Mutations in an antibody Fv modelled against a STAS domain-containing protein

The target is a STAS domain-containing protein from Gammaproteobacteria.

Target sequence: MSIEKDEFGEIIAIETNEYQIVRDFTNATISLQGKLRLKSVKEYNPIVEMFDQLIDQEPPVVMLNLRDLRFINSSGINVLSKFLLKVQRKNASQLTVQVSEQYAWQKKVLKSLKRIMPELQLEWDNGA

Starting Fv, numbered sequentially within VH and VL: VH: DVQLKQSGPGLVQPSQSLSITCTVSGFSLTSYDVHWVRQSPGKGLEWLGVIDISGGTNYNAAFISRLTISKDNSKSQVFFKMNSLQANDTGIYYCGREGRDNALAYWGQGTSVTVSS VL: DIQMTQTTSSLSASLGDRVTISCRASQDIENYLNWYQQKPDGTVKLLIYYTDNLESGVPSRFSGSGSGTDYSLTISNLEQEDIATYFCQQTYDYPFTFGGGTKLEIK

Structure prediction before any mutation:
């Protein structure tokens, strides 16, 4: 695991063999790619820290890009769900999730999340 | 068209190494993971390992001490090497391209391997 | 390792029948369950991915269902070309284990 931080100590990238998470503070976007299959809550702590750092800045738009996230387990879904709920409850940012029709897990999981969070904005690709 | 074509020897002496080359077409090895699976009479289908788009590997722990998977993206080739073959390694070895949700959407034709007694 | 069990190793059915093949995982695999068809000539084809998603080009008489540890493949209106061995596979955690297979024969 490799964790990259900016000059202020904020996490800007997390890289492993199986997944990469990159934060763009200028766009208020967190992009996830690869396969997120971490087994313990402790392993998710750097990811939660990155999410909380973005939320605390209260940008006008928060964007979560999942288009290249090919796998997630229930622990990862829980982390994403908590992040989305925190953004919604803080009510300081518009929230958009960028998704892909290529991955069946995204359609099923996000459909369920949309029922809990009806105002969740989903930005689908063309399935390419 | 997506194709995976396999080469390699069919008859192997005990304790020798097995080498198989999977030559791919219709897709880039920088865009899709390639897996290896074998089929044997005694154990059915067994997942052996994967090489991902970045060249990272994950191996079935039962084989990790004697299995190496590598690739050459520019030649569109994936290489499978397994050392110290024994009779129970007899079977058909497949390479396969990962599709949606980690499923193997495309399979090679298979390489039949017999380890003589 | 996650064990995948197909309790029925062989199944005989008539043309036009509806057959169901079961697969059980030793733990929750969160819908990461695929189905493959292996024809008598040895060729292997993906049928269903992520429990119930039909692969492109696969006839709609194939369907998948299940959740948690219990999964099923259903073939409606059985045809001669469906003579094959059917395997489930989990892709939830390494190693990506397969079931033992169910051989389908036409009686």
């Amino acid at each position: 695991m490799s964790i990259e931080k900016d000059e202020f100590g904020e996490i800007i990238a997390i890289e492993t063999n199986e997944y990469q998470i990159v934060r763009d503070f200028t766009n208020a976007t967190i992009s996830l790619q690869g396969k997120l299959r971490l087994k313990s809550v402790k392993e998710y702590n750097p990811i939660v820290e990155m999410f909380d750092q973005l939320i605390d800045q209260e940008p006008p738009v928060v964007m979560l890009n999942l288009r290249d996230l090919r796998f997630i387990n229930s622990s990862g879904i829980n982390v994403l769900s908590k992040f989305l709920l925190k953004v919604q409850r803080k009510n300081a940012s518009q929230l958009t999730v960028q998704v892909s029709e290529q991955y069946a897990w995204q359609k099923k999981v996000l459909k369920s999340l949309k029922r809990i969070m009806p105002e969740l904005q989903l930005e689908w690709d063309n399935g390419a | 068209d997506v194709q995976l074509k396999q080469s390699g020897p069919g008859l192997v002496q005990p304790s020798q190494s097995l080498s198989i080359t999977c030559t791919v077409s219709g897709f880039s090895l920088t865009s899709y993971d390639v897996h290896w699976v074998r089929q044997s009479p005694g154990k059915g289908l067994e997942w052996l390992g994967v090489i991902d788009i970045s060249g990272g590997t994950n191996y079935n722990a039962a084989f990790i001490s004697r299995l190496t998977i590598s690739k050459d993206n520019s030649k569109s080739q994936v290489f499978f090497k397994m050392n110290s073959l024994q009779a129970n390694d007899t079977g058909i070895y497949y390479c396969g391209r990962e599709g949606r949700d980690n499923a193997l959407a495309y399979w090679g034709q298979g390489t039949s391997v017999t380890v003589s007694s | 390792d996650i064990q995948m069990t197909q309790t029925t190793s062989s199944l005989s059915a008539s043309l036009g029948d509806r057959v169901t093949i079961s697969c059980r995982a030793s733990q929750d695999i969160e819908n990461y369950l695929n189905w493959y068809q292996q024809k008598p000539d040895g060729t292997v084809k993906l049928l269903i991915y992520y429990t119930d998603n039909l692969e492109s080009g696969v006839p709609s008489r194939f369907s998948g269902s299940g959740s948690g540890t219990d999964y099923s493949l259903t073939i409606s209106n059985l045809e001669q070309e469906d003579i094959a061995t059917y395997f489930c596979q989990q892709t939830y955690d390494y190693p990506f284990t397969f079931g033992g297979g169910t051989k389908l024969e036409i009686k």

All structures and outcomes here come from computation, and no affinity has been measured.

(1) If VH D101G and VL E30N are applied to the starting Fv, predicted binding drops sharply. In the starting model, VH D101 in CDR-H3 lies against target Y103 and A104 and hydrogen-bonds to the backbone of A104 and W105. VL E30 in CDR-L1 hydrogen-bonds to target S74 and its backbone. The candidate cannot be placed reliably, perhaps because it gives up carboxylates suited to backbone NH groups. The start remains the incumbent.

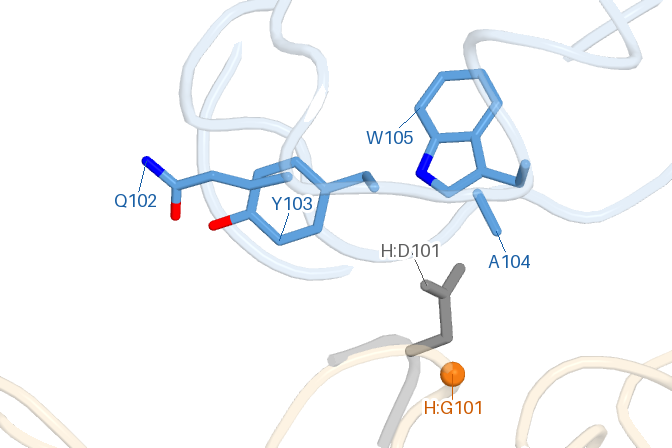
VH D101G, overlaid on the incumbent's pose near target Y103, A104 and W105, with the old side chain gray, the new orange and target residues blue. These views use one predicted model apiece and draw its polar contacts as dashes; the description keeps to bonds found in a majority of the models.

(2) There is reason to expect that VH D33E, VH D101Y and VL Y32F together make binding much weaker. In the incumbent, VH D33 in CDR-H1 forms salt bridges with target K35 and R70, while VL Y32 rests on target F71 and I72 and hydrogen-bonds to the I72 backbone. Phenylalanine lacks that donor, and tyrosine replaces a compact acid with a bulky ring. No dependable pose emerges to separate these effects, and the candidate is dropped.

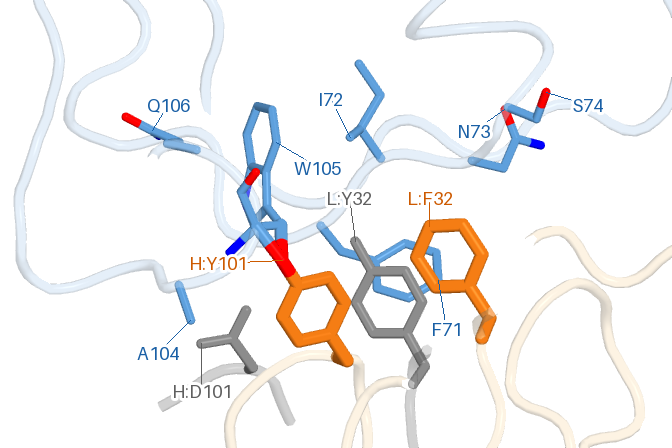
VH D101Y and VL Y32F, with target F71, I72, A104 and W105.

(3) The VL Y32W, Y92L variant is predicted to bind more avidly than the incumbent. VL W32 keeps the hydrogen bond to the target I72 backbone and packs against F71 and W105, so the larger ring plausibly suits this aromatic patch. VL L92 in CDR-L3 loses contact with target N73 but retains its backbone hydrogen bond to R37. Elsewhere, VH N102 gains packing against target F71, while VL E30 loses its packing with N73 and VL Y94 its hydrogen bond to R37. Both mutations are carried forward.

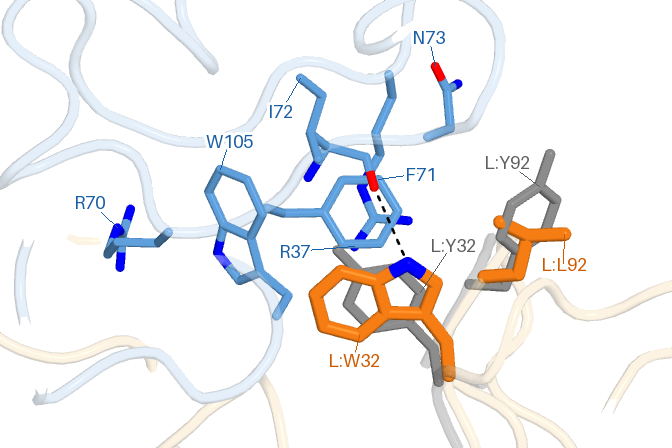
VL Y32W and Y92L, with target R37, F71, I72 and W105.

(4) For the VH D101Y, VH N102V, VL Y94T variant, predicted affinity falls steeply. In the incumbent, VH N102 hydrogen-bonds to target K35, which a valine side chain cannot do. VL Y94 hydrogen-bonds to target E18 and lies against R37, a span probably too long for threonine. With VH D101 also replaced, the model finds no credible pose, and the incumbent stands.

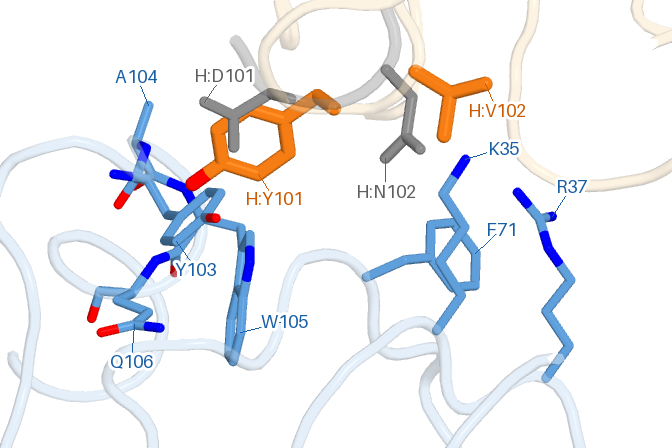
VH D101Y and N102V, overlaid on the incumbent's pose near target K35, F71, A104 and W105.

(5) VH I53L with VL N31R leaves predicted binding about the same. VH residue 53 in CDR-H2 only grazes target R70 in either form. VL N31 is marginal to target K108, whereas arginine packs against it and brings like charges close. That added contact, with new packing of VL Y94 against target E18, may offset the repulsion. Neither mutation is adopted.

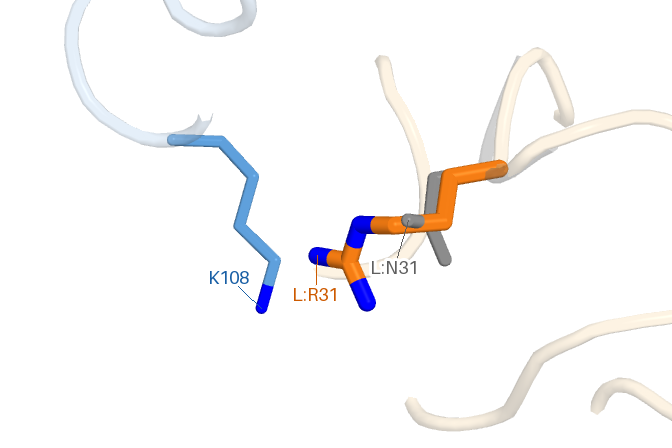
VL N31R beside target K108.

(6) If VH D33E and VL E30Q are applied, predicted binding goes down. VH E33 still pairs with target K35 and R70, and VL Q30 keeps the hydrogen bonds to target S74 while adding packing against N73. The contacts do not explain the loss, although a longer acid or a missing charge could matter. The incumbent is retained.

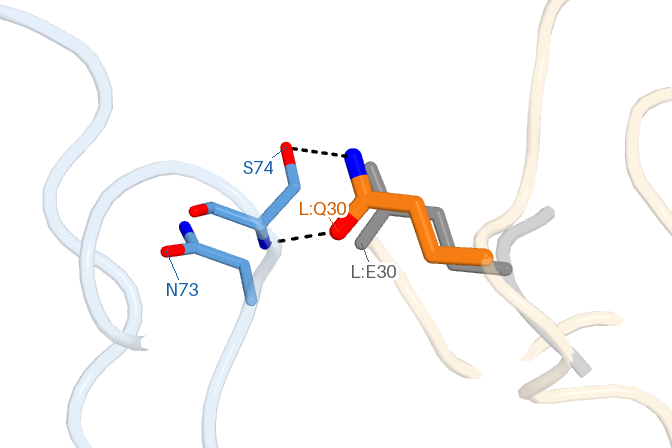
VL E30Q with target N73 and S74.

(7) There is reason to expect that VH I53P, VH D101S and VL Y94D make binding far weaker. None of the new residues holds a persistent contact, so the interactions of VH D101 with target Y103, A104 and W105 disappear, as do those of VL Y94 with E18 and R37. The backbones of VL T91 and L92 also release target R37, suggesting a wider disturbance of CDR-L3. The candidate is discarded.

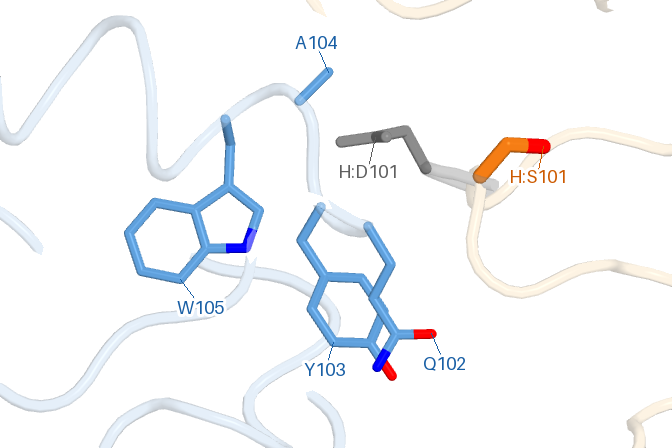
VH D101S with target Y103, A104 and W105.

(8) The VH D101H, VL E30W variant is expected to bind much less avidly than the incumbent. Rings replace the acids that meet the target backbone at A104, W105 and S74, and no reliable pose results. These helical sites may prefer carboxylate acceptors, though neither mutation is tested alone. The incumbent is unchanged.

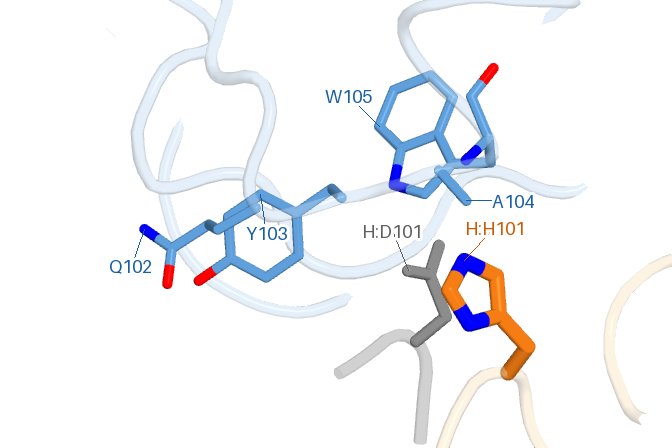
VH D101H with target Y103, A104 and W105.

(9) For the VH S54R, VL I29V variant, predicted affinity rises. VH S54 in CDR-H2 only brushes target N17, but arginine reaches the target's strands, forming a salt bridge with E15 and packing against Q20. VL residue 29 has no lasting target contact before or after, while VL Y94 gains packing against target E18. The new charge pair is the likeliest explanation, and both mutations enter the incumbent.

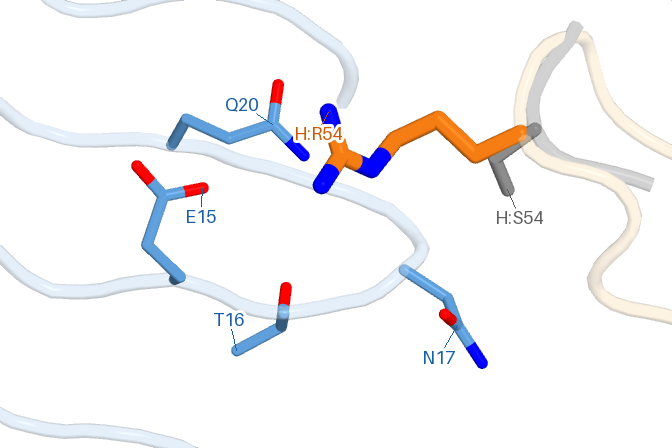
VH S54R with target E15, N17 and Q20.

(10) VL Y49Q with VL D93K makes predicted binding weaker. Framework residue VL Y49 loses a marginal contact with target A104. VL D93 gives up its salt bridge with target K39, and the lysine merely skirts R37, so a positive charge seems ill suited to this basic loop. VH D101 also loosens from target A104 and W105, and VL Y94 from E18. New contacts of VH R100 with target Q102 and VH N102 with K35 apparently fail to compensate, and the candidate is dropped.

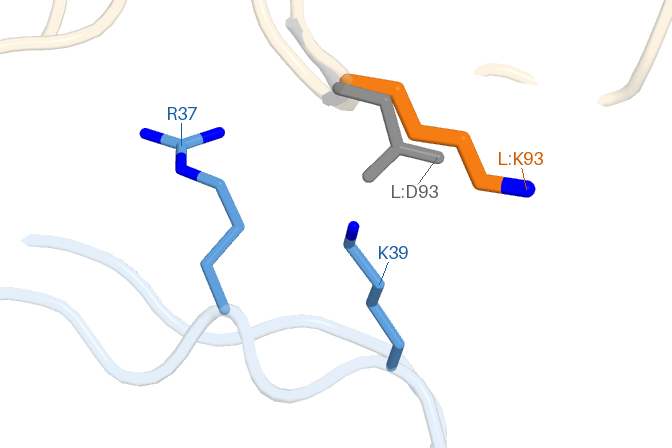
VL D93K with target R37 and K39.

(11) If VH D52N, VH I53L and VL N31D are applied, predicted binding goes up. VH N52 turns a glancing contact into a hydrogen bond with the target N17 backbone, and VH L53 stays peripheral to R70. VL D31 forms a salt bridge with target K108, where the arginine of candidate 5 brought no net gain. The new polar interactions probably account for the improvement, and all three mutations are kept.

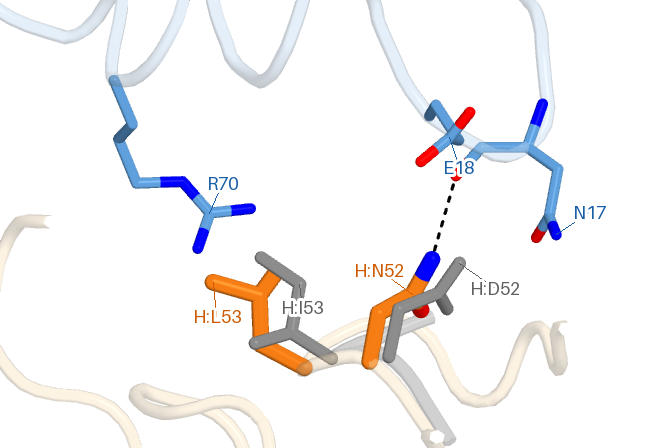
VH D52N and I53L, with target N17, E18 and R70.

(12) There is reason to expect that VH T57N, VL Y50F and VL D93S make binding neither stronger nor weaker. VL F50 in CDR-L2 packs against target A104, W105 and K108 as tyrosine does, suggesting that the hydroxyl is dispensable. VL S93 loses the salt bridge to target K39, while VH residue 57 goes from slight contact to a backbone hydrogen bond with target N17. These changes may cancel, and the incumbent stays.

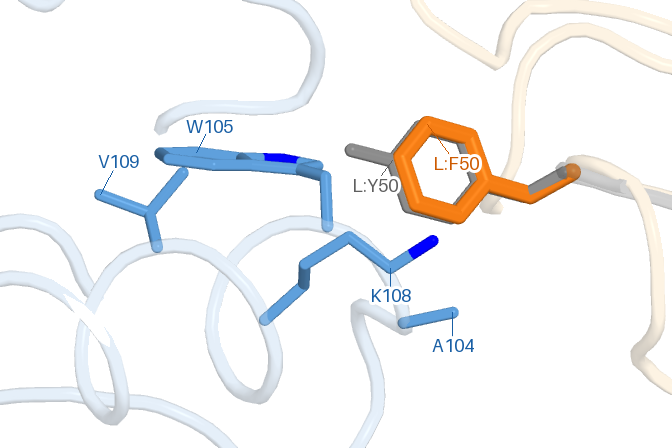
VL Y50F with target A104, W105 and K108.

(13) The VH N102R, VL E30Y variant is predicted to bind far less avidly than the incumbent. Arginine would put a positive charge where VH N102 hydrogen-bonds to target K35, and tyrosine removes the acid facing target S74. Either could be disruptive, but the model settles on no trustworthy pose. The candidate is set aside.

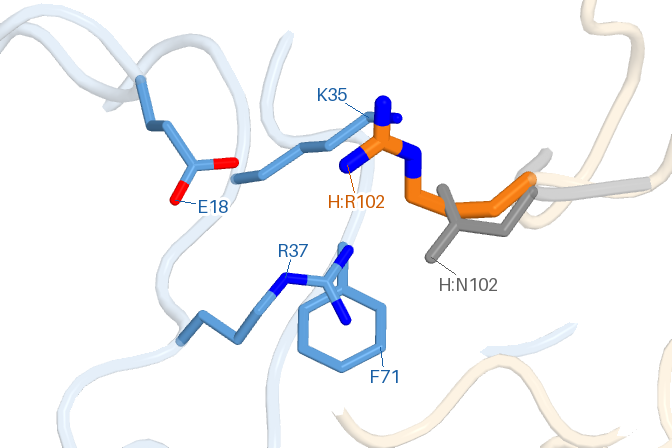
VH N102R, overlaid on the incumbent's pose near target K35, R37 and F71.

(14) For the VH N52Q, VH R54T, VL E30S variant, predicted affinity falls. VH Q52 loses the hydrogen bond to the target N17 backbone. VH T54 makes such a bond instead, but gives up the E15 salt bridge and Q20 packing. VL S30 no longer holds target S74. Side-chain reach appears to matter at these positions, and the incumbent is retained.

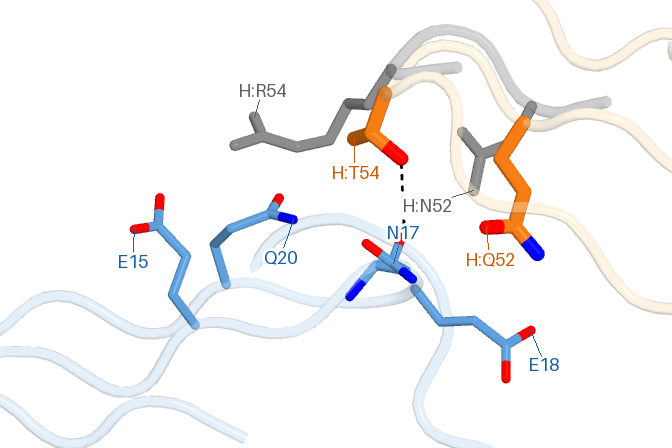
VH R54T and N52Q, with target E15, N17, E18 and Q20.

(15) VL W32S with VL L92T makes predicted binding weaker. Serine keeps only a faint contact with target F71, losing the W105 packing and the hydrogen bond to the I72 backbone. VL T92 loses the backbone hydrogen bond to target R37. VH N102 now hydrogen-bonds to R37 and VL D31 packs against target K108, but these gains seem too small to replace the large ring. Neither mutation is kept.

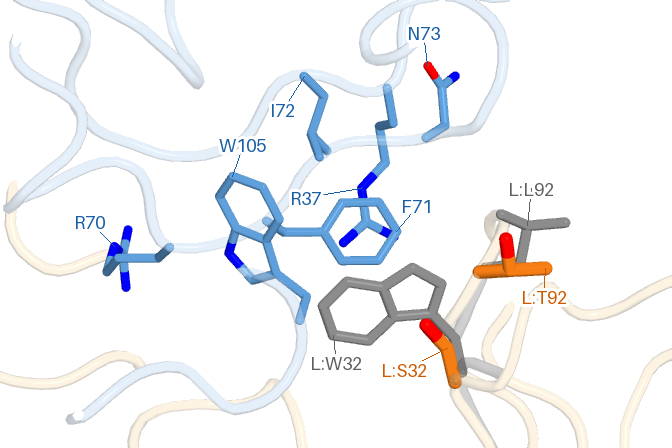
VL W32S and L92T, with target R37, F71, I72 and W105.

The best design is candidate 11, which carries VH D52N, I53L and S54R and VL I29V, N31D, Y32W and Y92L. Its interface is modelled with confidence, and it is predicted to bind far better than the start.

Final Fv: VH: DVQLKQSGPGLVQPSQSLSITCTVSGFSLTSYDVHWVRQSPGKGLEWLGVINLRGGTNYNAAFISRLTISKDNSKSQVFFKMNSLQANDTGIYYCGREGRDNALAYWGQGTSVTVSS VL: DIQMTQTTSSLSASLGDRVTISCRASQDVEDWLNWYQQKPDGTVKLLIYYTDNLESGVPSRFSGSGSGTDYSLTISNLEQEDIATYFCQQTLDYPFTFGGGTKLEIK

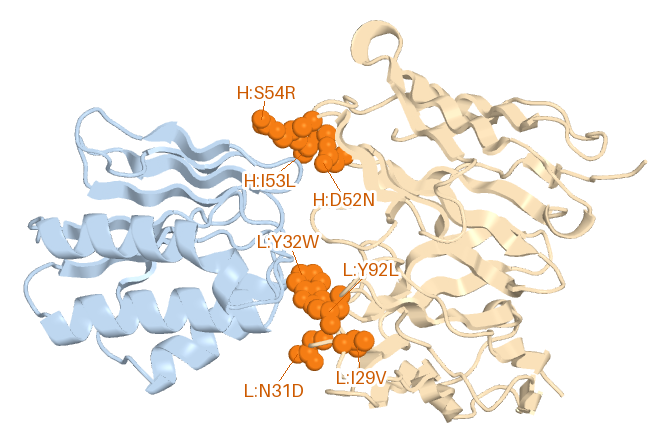
The final complex, with the target pale blue, the Fv pale orange and side chains that differ from the start as orange spheres.

The predictions favor complementary charges around an aromatic patch. Acids at VH 33 and 98 meet target K35, with VH D33 also reaching R70, and acids at VL 31 and 93 meet target K108 and K39. A long basic side chain at VH 54 suits target E15. Tryptophan at VL 32 covers target F71 and W105, and an aromatic ring at VL 50 covers A104, W105 and K108. Target R37 is held by the VL 91 and 92 backbone and by VL Y94 and F96. Asparagines at VH 52 and 102 supply hydrogen bonds to target N17 and K35, and glutamate at VL 30 engages S74.

The predictions also favor keeping VH D101. Every candidate that replaces it fares far worse, although each carries other mutations and D101 is not among the final model's main contacts. With the same caution about combined mutations, they argue against replacing VL E30, shrinking VL 32 or 94, and placing positive charge at VL 93 or VH 102, beside the target's basic loop.